Nanobody edits against a DUF3047 domain-containing protein from Saccharospirillum

The starting nanobody covers a surface of this Saccharospirillum DUF3047 domain-containing protein where strands present aromatic and aliphatic side chains, bordered by charged residues, loops and a short helix. Binding outcomes are judged from the interfaces of predicted structures, so both are computed, not measured.

Target sequence: MKLLTRQRVYIENERHCVTTQRMATRTCINTTLLLILAGLGSTNANTLPLDRIDNWRTHRFVGESTFSWRPEEQTLCMESNGTASARIWEADEPWRLTDTLSWQWQPTRVISEVDQRSREGDDFPGRVYVAVQHPIFFWRSRVLAYVHASDMAVNEHWPNPFTDQFHMWVVSTGDDMSWRSIERSIADDWETAFGDRPERFHAIGLMADSDNSGQSTRLCLRDLSVADTQ

Starting binder sequence: EVQLVESGGGLVQAGGSLRLSCAASGFLSRYDAMYWYRQAPGKQRVVVASIIFLFRPNYSNSVKGRFTISRDNAKNTVYLQMNSLKPEDTAVYYCARSVVLGGELISHWGQGTQVTVSS

Predicted structure:
Amino acid sequence: MKLLTRQRVYIENERHCVTTQRMATRTCINTTLLLILAGLGSTNANTLPLDRIDNWRTHRFVGESTFSWRPEEQTLCMESNGTASARIWEADEPWRLTDTLSWQWQPTRVISEVDQRSREGDDFPGRVYVAVQHPIFFWRSRVLAYVHASDMAVNEHWPNPFTDQFHMWVVSTGDDMSWRSIERSIADDWETAFGDRPERFHAIGLMADSDNSGQSTRLCLRDLSVADTQ
Amino acid sequence: EVQLVESGGGLVQAGGSLRLSCAASGFLSRYDAMYWYRQAPGKQRVVVASIIFLFRPNYSNSVKGRFTISRDNAKNTVYLQMNSLKPEDTAVYYCARSVVLGGELISHWGQGTQVTVSS
């Protein structure tokens, strides 16, 4: 762990600054009090602002799915009723593909009795999209979709039935209403899905949809973050 | 089978505005990429704007900030709002559809609509 180089620099410099102007004879503040500040690691988590879901870019396809922030639970609940829409957060500075994506979600009403690999069953109570937009050849843009499926196994994955530029990946399954913790190595999943490793990804999307089956869905999500954990 | 029909072209003075519409007949998936191209007299047909699922609309440098592409899936229609028009914007404007996001293949073209901007 590269713990101390930055910590040492701050301790030396800041303590010298405090002592120089007020009095040449005064004792520096004990560096022991600053050890707690140096405990911050190099792991940087960027928690996405689910509480500001209304500031996310809306992408509506059929009607509008509901995205509701619940402050007391610190959760975002997504509902669809024969609808399909997404909320997209675009990074000011793109994330590295080697970053880790994590979140928790709780399905409370899932899709039933359809083949979710098919066009007719391409409906999910929750999708977390990872998007790479090519800056010049934008038709090379691609999307990896992490989904909650009803009857599939975790880690089943397939090209979206409408376009192979979208790849679907099951990260949780079933109708049990427990909270599930998801943590994904985007680079590894992307390479499996698409066969390459772009350096960065540019957007995260949230979608709830049931426009193909006409059913109703509900899923709640929290703690969506991107972390540089190597 | 999808057919694309453009409308809204015409003659306008420089600085003016026009709104182009592209009505699609037949099924248009939300995943279909939609484009506006233009072809000025004596020049090659070039992309002006694109709208693709989950991505921000994209624009050529010559129109960025002045033109806006939008899509209404309920009406199967794509729009191009053109503001602050310049004589250099004079061209036939084409609506286009691709069913393959990563492909160079445009699967469907409209017939085109003439836009003429007088100085």
């Amino acid at each position: 762990m590269k713990l101390l180089t930055r910590q040492r620099v701050y301790i030396e410099n800041e303590r010298h600054c405090v002592t120089t102007q007020r009095m040449a004879t005064r004792t520096c503040i004990n560096t022991t009090l600053l050890l707690i500040l140096a405990g911050l690691g190099s792991t940087n988590a960027n928690t996405l602002p689910l509480d500001r879901i209304d500031n996310w870019r809306t992408h509506r396809f059929v009607g509008e799915s509901t995205f509701s922030w619940r402050p007391e639970e610190q959760t975002l609940c997504m509902e669809s009723n024969g609808t399909a829409s997404a909320r997209i957060w675009e990074a000011d500075e793109p994330w590295r593909l080697t970053d880790t994506l994590s979140w928790q979600w709780q399905p409370t009403r899932v899709i039933s009795e359809v083949d979710q690999r098919s066009r007719e069953g391409d409906d999910f109570p929750g999708r977390v999209y990872v998007a790479v937009q090519h800056p010049i050849f934008f038709w090379r843009s691609r999307v990896l979709a992490y989904v909650h499926a009803s009857d599939m196994a975790v880690n089943e994955h397939w090209p979206n039935p409408f376009t192979d530029q979208f790849h679907m990946w099951v990260v949780s399954t079933g109708d049990d209403m427990s909270w599930r913790s998801i943590e994904r190595s985007i680079a590894d999943d992307w390479e499996t899905a698409f066969g390459d490793r772009p350096e960065r990804f540019h957007a995260i999307g949230l979608m709830a949809d049931s426009d193909n089956s006409g059913q109703s869905t509900r899923l709640c999500l929290r703690d969506l973050s991107v972390a540089d954990t190597q | 089978e999808v057919q694309l029909v453009e409308s809204g072209g015409g003659l306008v003075q420089a600085g003016g505005s026009l709104r182009l519409s592209c009505a699609a007949s037949g099924f248009l998936s939300r995943y279909d990429a939609m484009y506006w191209y233009r072809q000025a007299p004596g020049k090659q047909r070039v992309v002006v704007a694109s709208i693709i699922f989950l991505f921000r609309p994209n624009y050529s440098n010559s129109v960025k900030g002045r033109f806006t592409i939008s899509r209404d899936n309920a009406k199967n229609t794509v729009y191009l709002q053109m503001n602050s028009l310049k004589p250099e914007d004079t061209a036939v404007y084409y609506c286009a559809r691709s069913v393959v996001l990563g492909g160079e293949l445009i699967s469907h073209w409209g017939q085109g609509t003439q836009v003429t901007v007088s100085s």

Residues are numbered sequentially along each chain, not by an antibody scheme. Each mutant is made from, and compared with, the template, meaning the best design so far.

Mutant 1. Q: What does p.Ile52Arg in CDR2 do to binding? A: It is predicted to strengthen binding, and the edit enters the template. Ile52 rests against target Phe138, whereas arginine lies against target Trp139, where its long, cationic side chain may suit the aromatic ring. Elsewhere, binder Asn73 gains a hydrogen bond to the backbone of target Phe61, while binder Phe55 loses contact with target Val132.

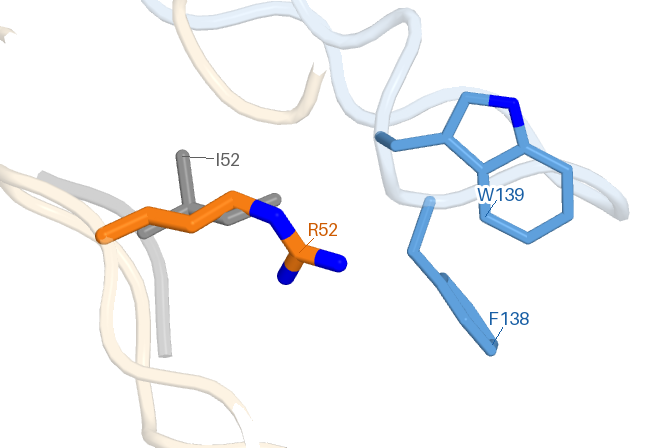
The p.Ile52Arg edit, with the old side chain in gray, the new one in orange, and target Phe138 and Trp139 in blue. Only one of the repeated predictions is pictured each time, with dashes for its possible hydrogen bonds; the discussion ignores those that don't recur across predictions.

Mutant 2. Q: How does p.Arg30Gln in CDR1 fare? A: This edit is predicted to weaken binding, so Arg30 stays. Glutamine keeps the contact with target Phe61 but gives up the salt bridges to target Asp209 and Asp211. Those probably outweigh any repulsion between arginine and nearby target Arg127. The backbone of binder Leu54 also loses its hydrogen bond to target His59.

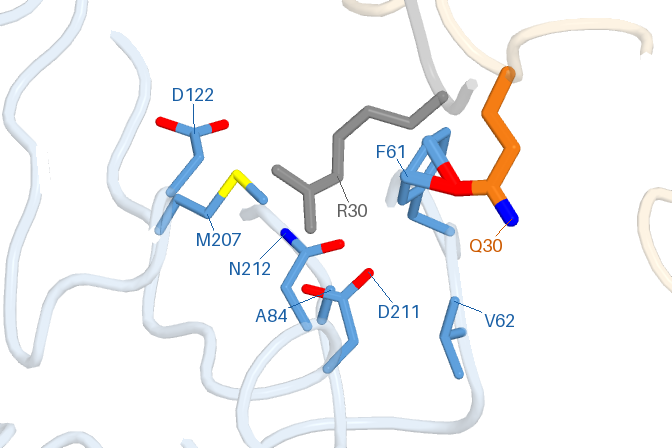
The p.Arg30Gln edit among target residues including Phe61, Asp122, Met207 and Asp211.

Mutant 3. Q: What follows from p.Arg52Asn in CDR2? A: Binding is predicted to weaken, and the template keeps arginine. Asparagine loses the packing against target Trp139 and only grazes target Arg57 and Ser141, suggesting that a short polar group fills this space poorly. Neighbors shift too: binder Val47 and Phe53 gain contacts, but Phe53 leaves target Met207, and binder Leu54 loses its hold on target His59 and Phe166.

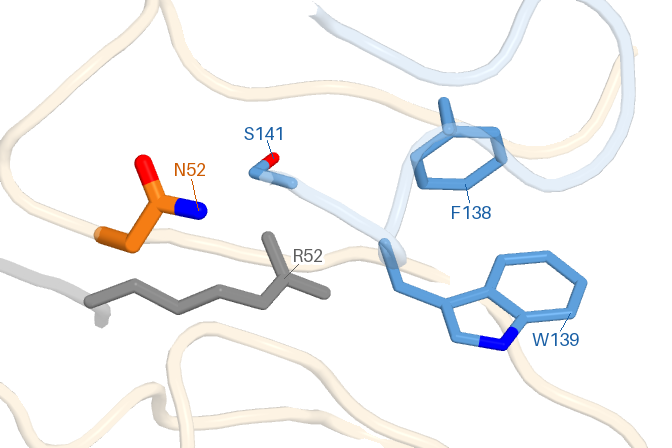
The p.Arg52Asn edit beside target Phe138, Trp139 and Ser141.

Mutant 4. Q: What is the effect of p.Phe27Val in CDR1? A: Predicted binding stays about the same, and the edit is not kept. Phe27 lies against target Phe162, while the smaller valine has no lasting contact. Binder Val100 meanwhile meets target Gln165, so the aromatic contact may be either dispensable or compensated.

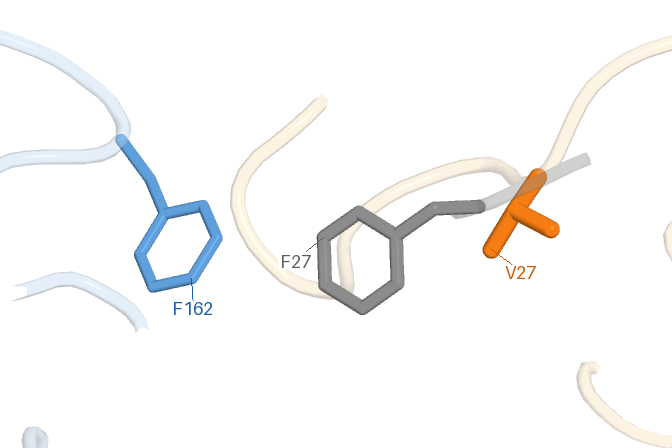
The p.Phe27Val edit with target Phe162.

Mutant 5. Q: How does p.Val99Thr in CDR3 compare with the template? A: It is predicted to weaken binding and is dropped. Both residues only brush target Phe162, and binder Phe53 even gains contact with target Phe61. Threonine swaps a methyl group for a hydroxyl, but the contacts do not explain the loss.

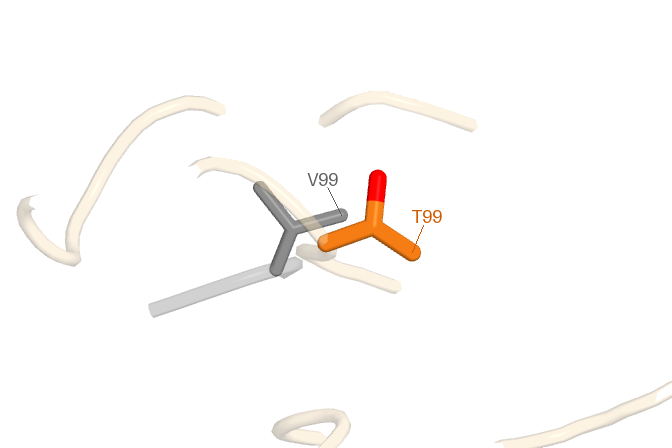
The p.Val99Thr edit, with no target residue close enough to be drawn.

Mutant 6. Q: What happens with p.Ser107Thr in CDR3? A: The edit is predicted to strengthen binding greatly, and this mutant becomes the template. Ser107 has no stable contact, whereas Thr107 forms a backbone-to-backbone hydrogen bond with Thr5 in the target's N-terminal strand. Serine has the same backbone groups, so threonine plausibly acts through its β-branched side chain, which favors the extended shape needed for strand pairing. Binder Phe55, Val99 and Val100 also gain packing against target Val132, Thr163 and Trp139, respectively.

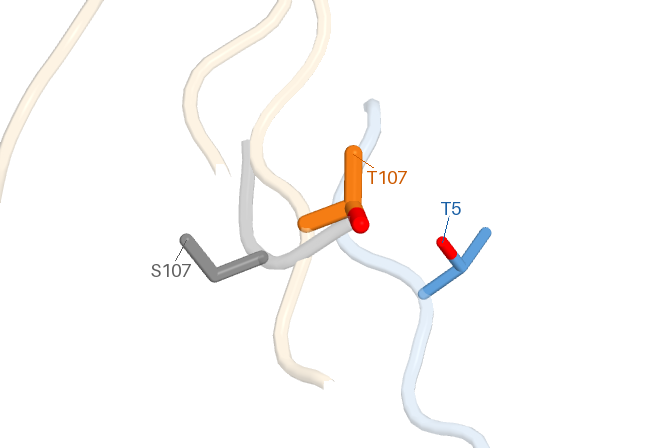
The p.Ser107Thr edit beside target Thr5, with the old binder laid onto the new pose.

Mutant 7. Q: What does p.Tyr35Asp in CDR1 do? A: It leaves predicted binding essentially unchanged, and the template stands. Tyrosine packs against target Phe138, which aspartate hardly reaches, and binder Arg52 loses a hydrogen bond to target Ser141. The tyrosine ring therefore seems to bring little net benefit.

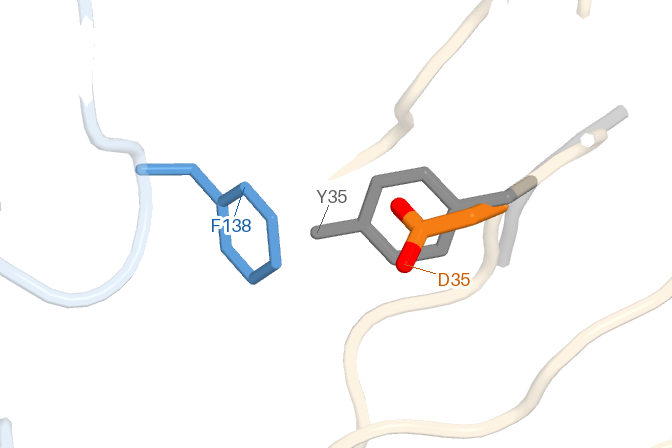
The p.Tyr35Asp edit next to target Phe138.

Mutant 8. Q: How does binding respond to p.Asn58Leu in CDR2? A: It is predicted to hold steady, so Asn58 remains. Leucine turns a glancing contact with target Gln133 into closer packing, but a hydrophobic group may gain little against this polar loop residue.

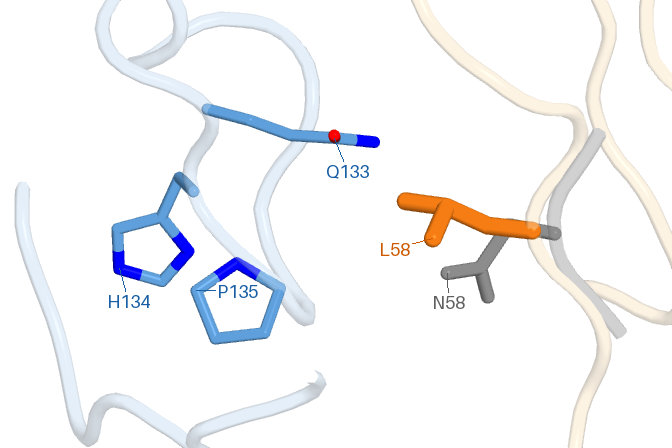
The p.Asn58Leu edit with target Gln133, His134 and Pro135.

Mutant 9. Q: What comes of p.Leu105Phe in CDR3? A: Phenylalanine is predicted to weaken binding and is not adopted. Both side chains sit against target Val9, Phe138 and Trp139, but only with leucine does the backbone hydrogen-bond to that of target Gln7. The bulkier ring may push the paired strands apart.

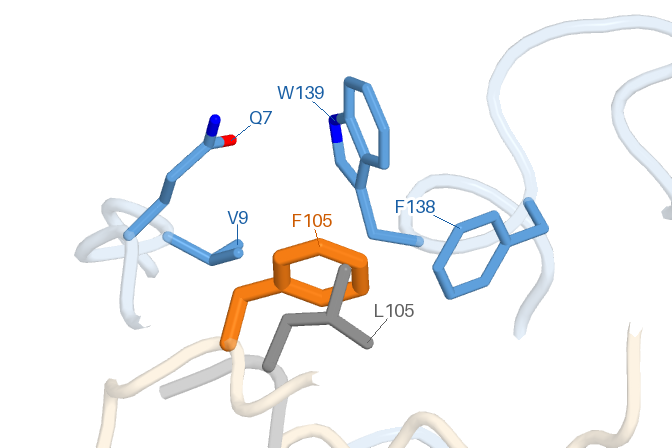
The p.Leu105Phe edit among target Gln7, Val9, Phe138 and Trp139.

Mutant 10. Q: How does p.Leu101Lys in CDR3 fare? A: Binding is predicted to weaken, so leucine stays. Leu101 only skims target Arg119 and the target loop from Pro161 to Asp164, while lysine hydrogen-bonds to the Pro161 backbone. However, binder Gly103 and Leu105 lose their backbone pairing with target Val9 and Gln7, and binder Glu104 loses its salt bridge to target Arg6. The local gain seems too small to repay the disturbed strand pairing.

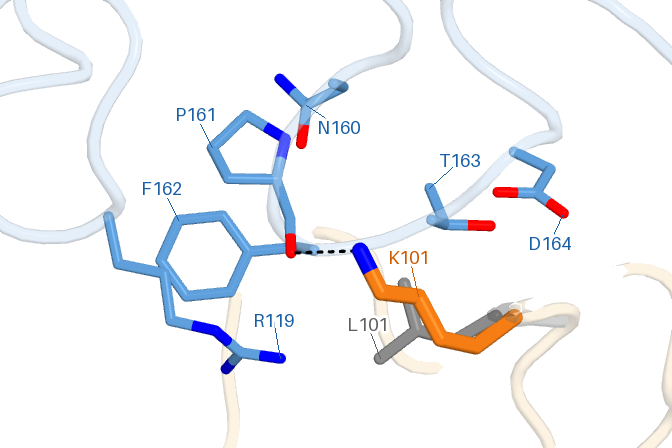
The p.Leu101Lys edit with target Arg119 and Asn160 through Asp164.

Mutant 11. Q: What is the effect of p.Arg56Gly in CDR2? A: It is predicted to weaken binding, and the template keeps Arg56. Arginine packs against target Arg57, despite their like charges, and forms a salt bridge with target Glu90. Glycine offers only a backbone hydrogen bond to Glu90. Binder Arg52 and Leu54 also lose hydrogen bonds to target Phe138 and His59, so a looser loop may add to the cost.

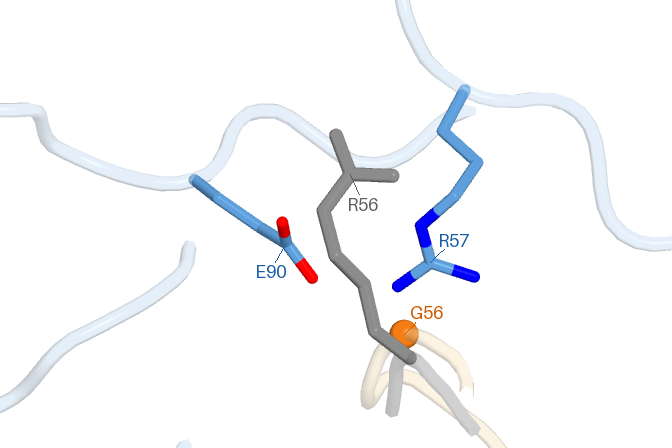
The p.Arg56Gly edit beside target Arg57 and Glu90.

Mutant 12. Q: What happens with p.His108Asn in CDR3? A: Little change in binding is predicted, and the edit is set aside. Histidine and asparagine both rest against target Leu4, so this contact apparently does not need a ring.

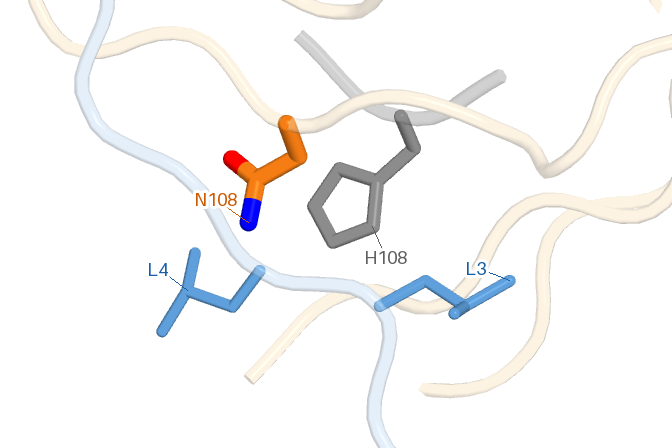
The p.His108Asn edit with target Leu3 and Leu4.

Mutant 13. Q: What follows from p.Phe55Ser in CDR2? A: Serine is predicted to weaken binding, so Phe55 stays. The ring nestles among target Ala131, Val132, Gln133, Ser141 and Val143, whereas serine makes only faint contact with target Arg57 and Gln133. Binder Leu54 also loses its contacts with target His59 and Phe166. The lost packing probably outweighs the polar contacts that binder Arg30 gains with target Asp122 and Asp123.

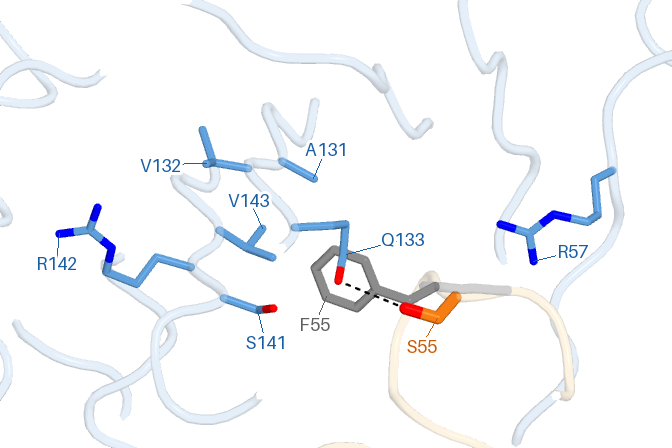
The p.Phe55Ser edit among target residues including Ala131, Val132, Gln133, Ser141 and Val143.

Mutant 14. Q: How does p.His108Ile in CDR3 compare with the template? A: Predicted binding is about level, and histidine remains. Isoleucine trades packing against target Leu4 for a light touch on target Leu3 and Leu4. Together with the asparagine mutant, this suggests that the side chain here matters little.

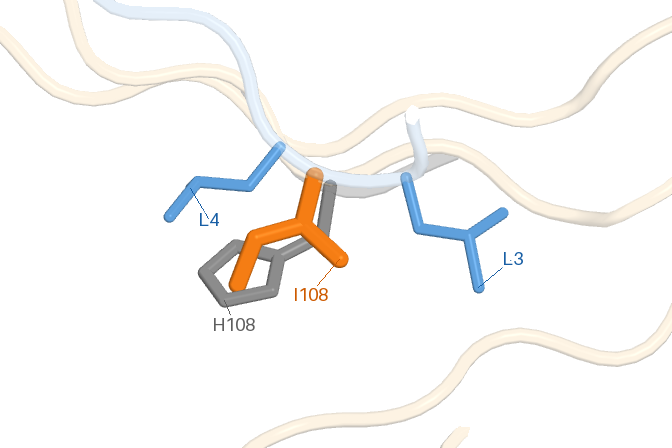
The p.His108Ile edit beside target Leu3 and Leu4.

Mutant 15. Q: What does p.Tyr35Leu in CDR1 do? A: It is predicted to strengthen binding and joins the template. Leucine keeps tyrosine's contact with target Phe138, and binder Ala33 now meets that ring too. A compact hydrophobic side chain may let Phe138 settle in better. Aspartate also removes bulk but gives up the packing, which could explain why it only breaks even.

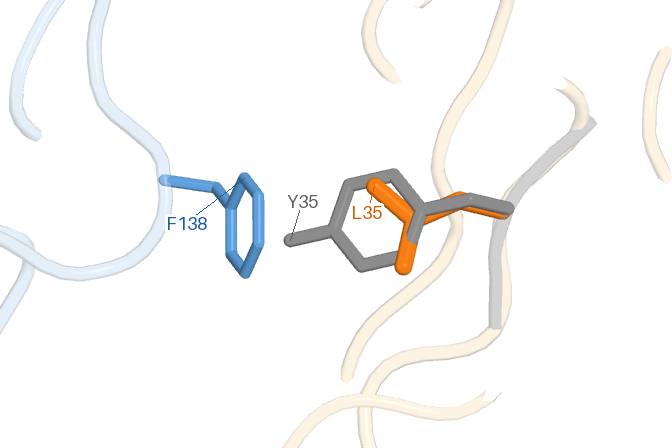
The p.Tyr35Leu edit next to target Phe138.

The best design overall is mutant 15, which carries p.Tyr35Leu, p.Ile52Arg and p.Ser107Thr. Together these edits are predicted to strengthen binding greatly over the start, and the interface is modelled with confidence.

Final binder sequence: EVQLVESGGGLVQAGGSLRLSCAASGFLSRYDAMLWYRQAPGKQRVVVASIRFLFRPNYSNSVKGRFTISRDNAKNTVYLQMNSLKPEDTAVYYCARSVVLGGELITHWGQGTQVTVSS

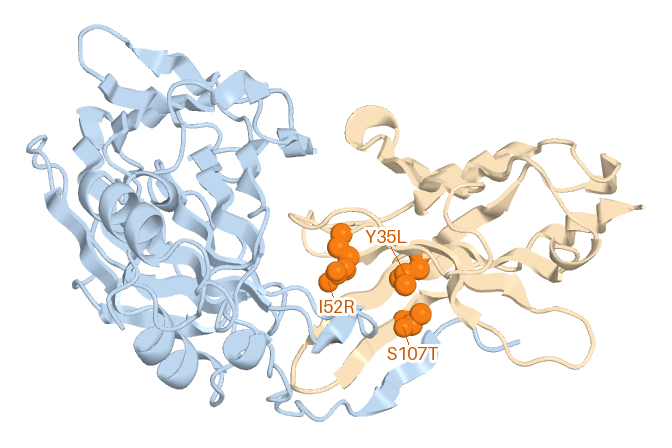
The whole final complex, with the target in pale blue, the binder in pale orange and the side chains that differ from the start as orange spheres.

Against this target, the predictions favor large hydrophobic side chains at binder positions 53 to 55, covering the strands around target Tyr129, Val143 and Met207, although only Phe55 is tested directly. They also favor arginine at binder positions 30 and 56, facing target Asp209 and Asp211 in the first case and Glu90 in the second. The target's helical Phe138 and Trp139 are best served by binder Leu35, Arg52 and Leu105, and in the final model Arg52 hydrogen-bonds to target Ser141 and the Phe138 backbone.

The predictions further favor an extended binder stretch from Gly103 to Trp109 that pairs, backbone to backbone, with the target's N-terminal strand, with threonine at position 107. Binder positions 27, 58 and 108 tolerate the edits tried. The changes to avoid are removing the favored arginines, shrinking Phe55 to a small polar residue, placing threonine at binder position 99, and adding bulk or charge that disturbs the strand pairing, as binder Phe105 and Lys101 appear to do.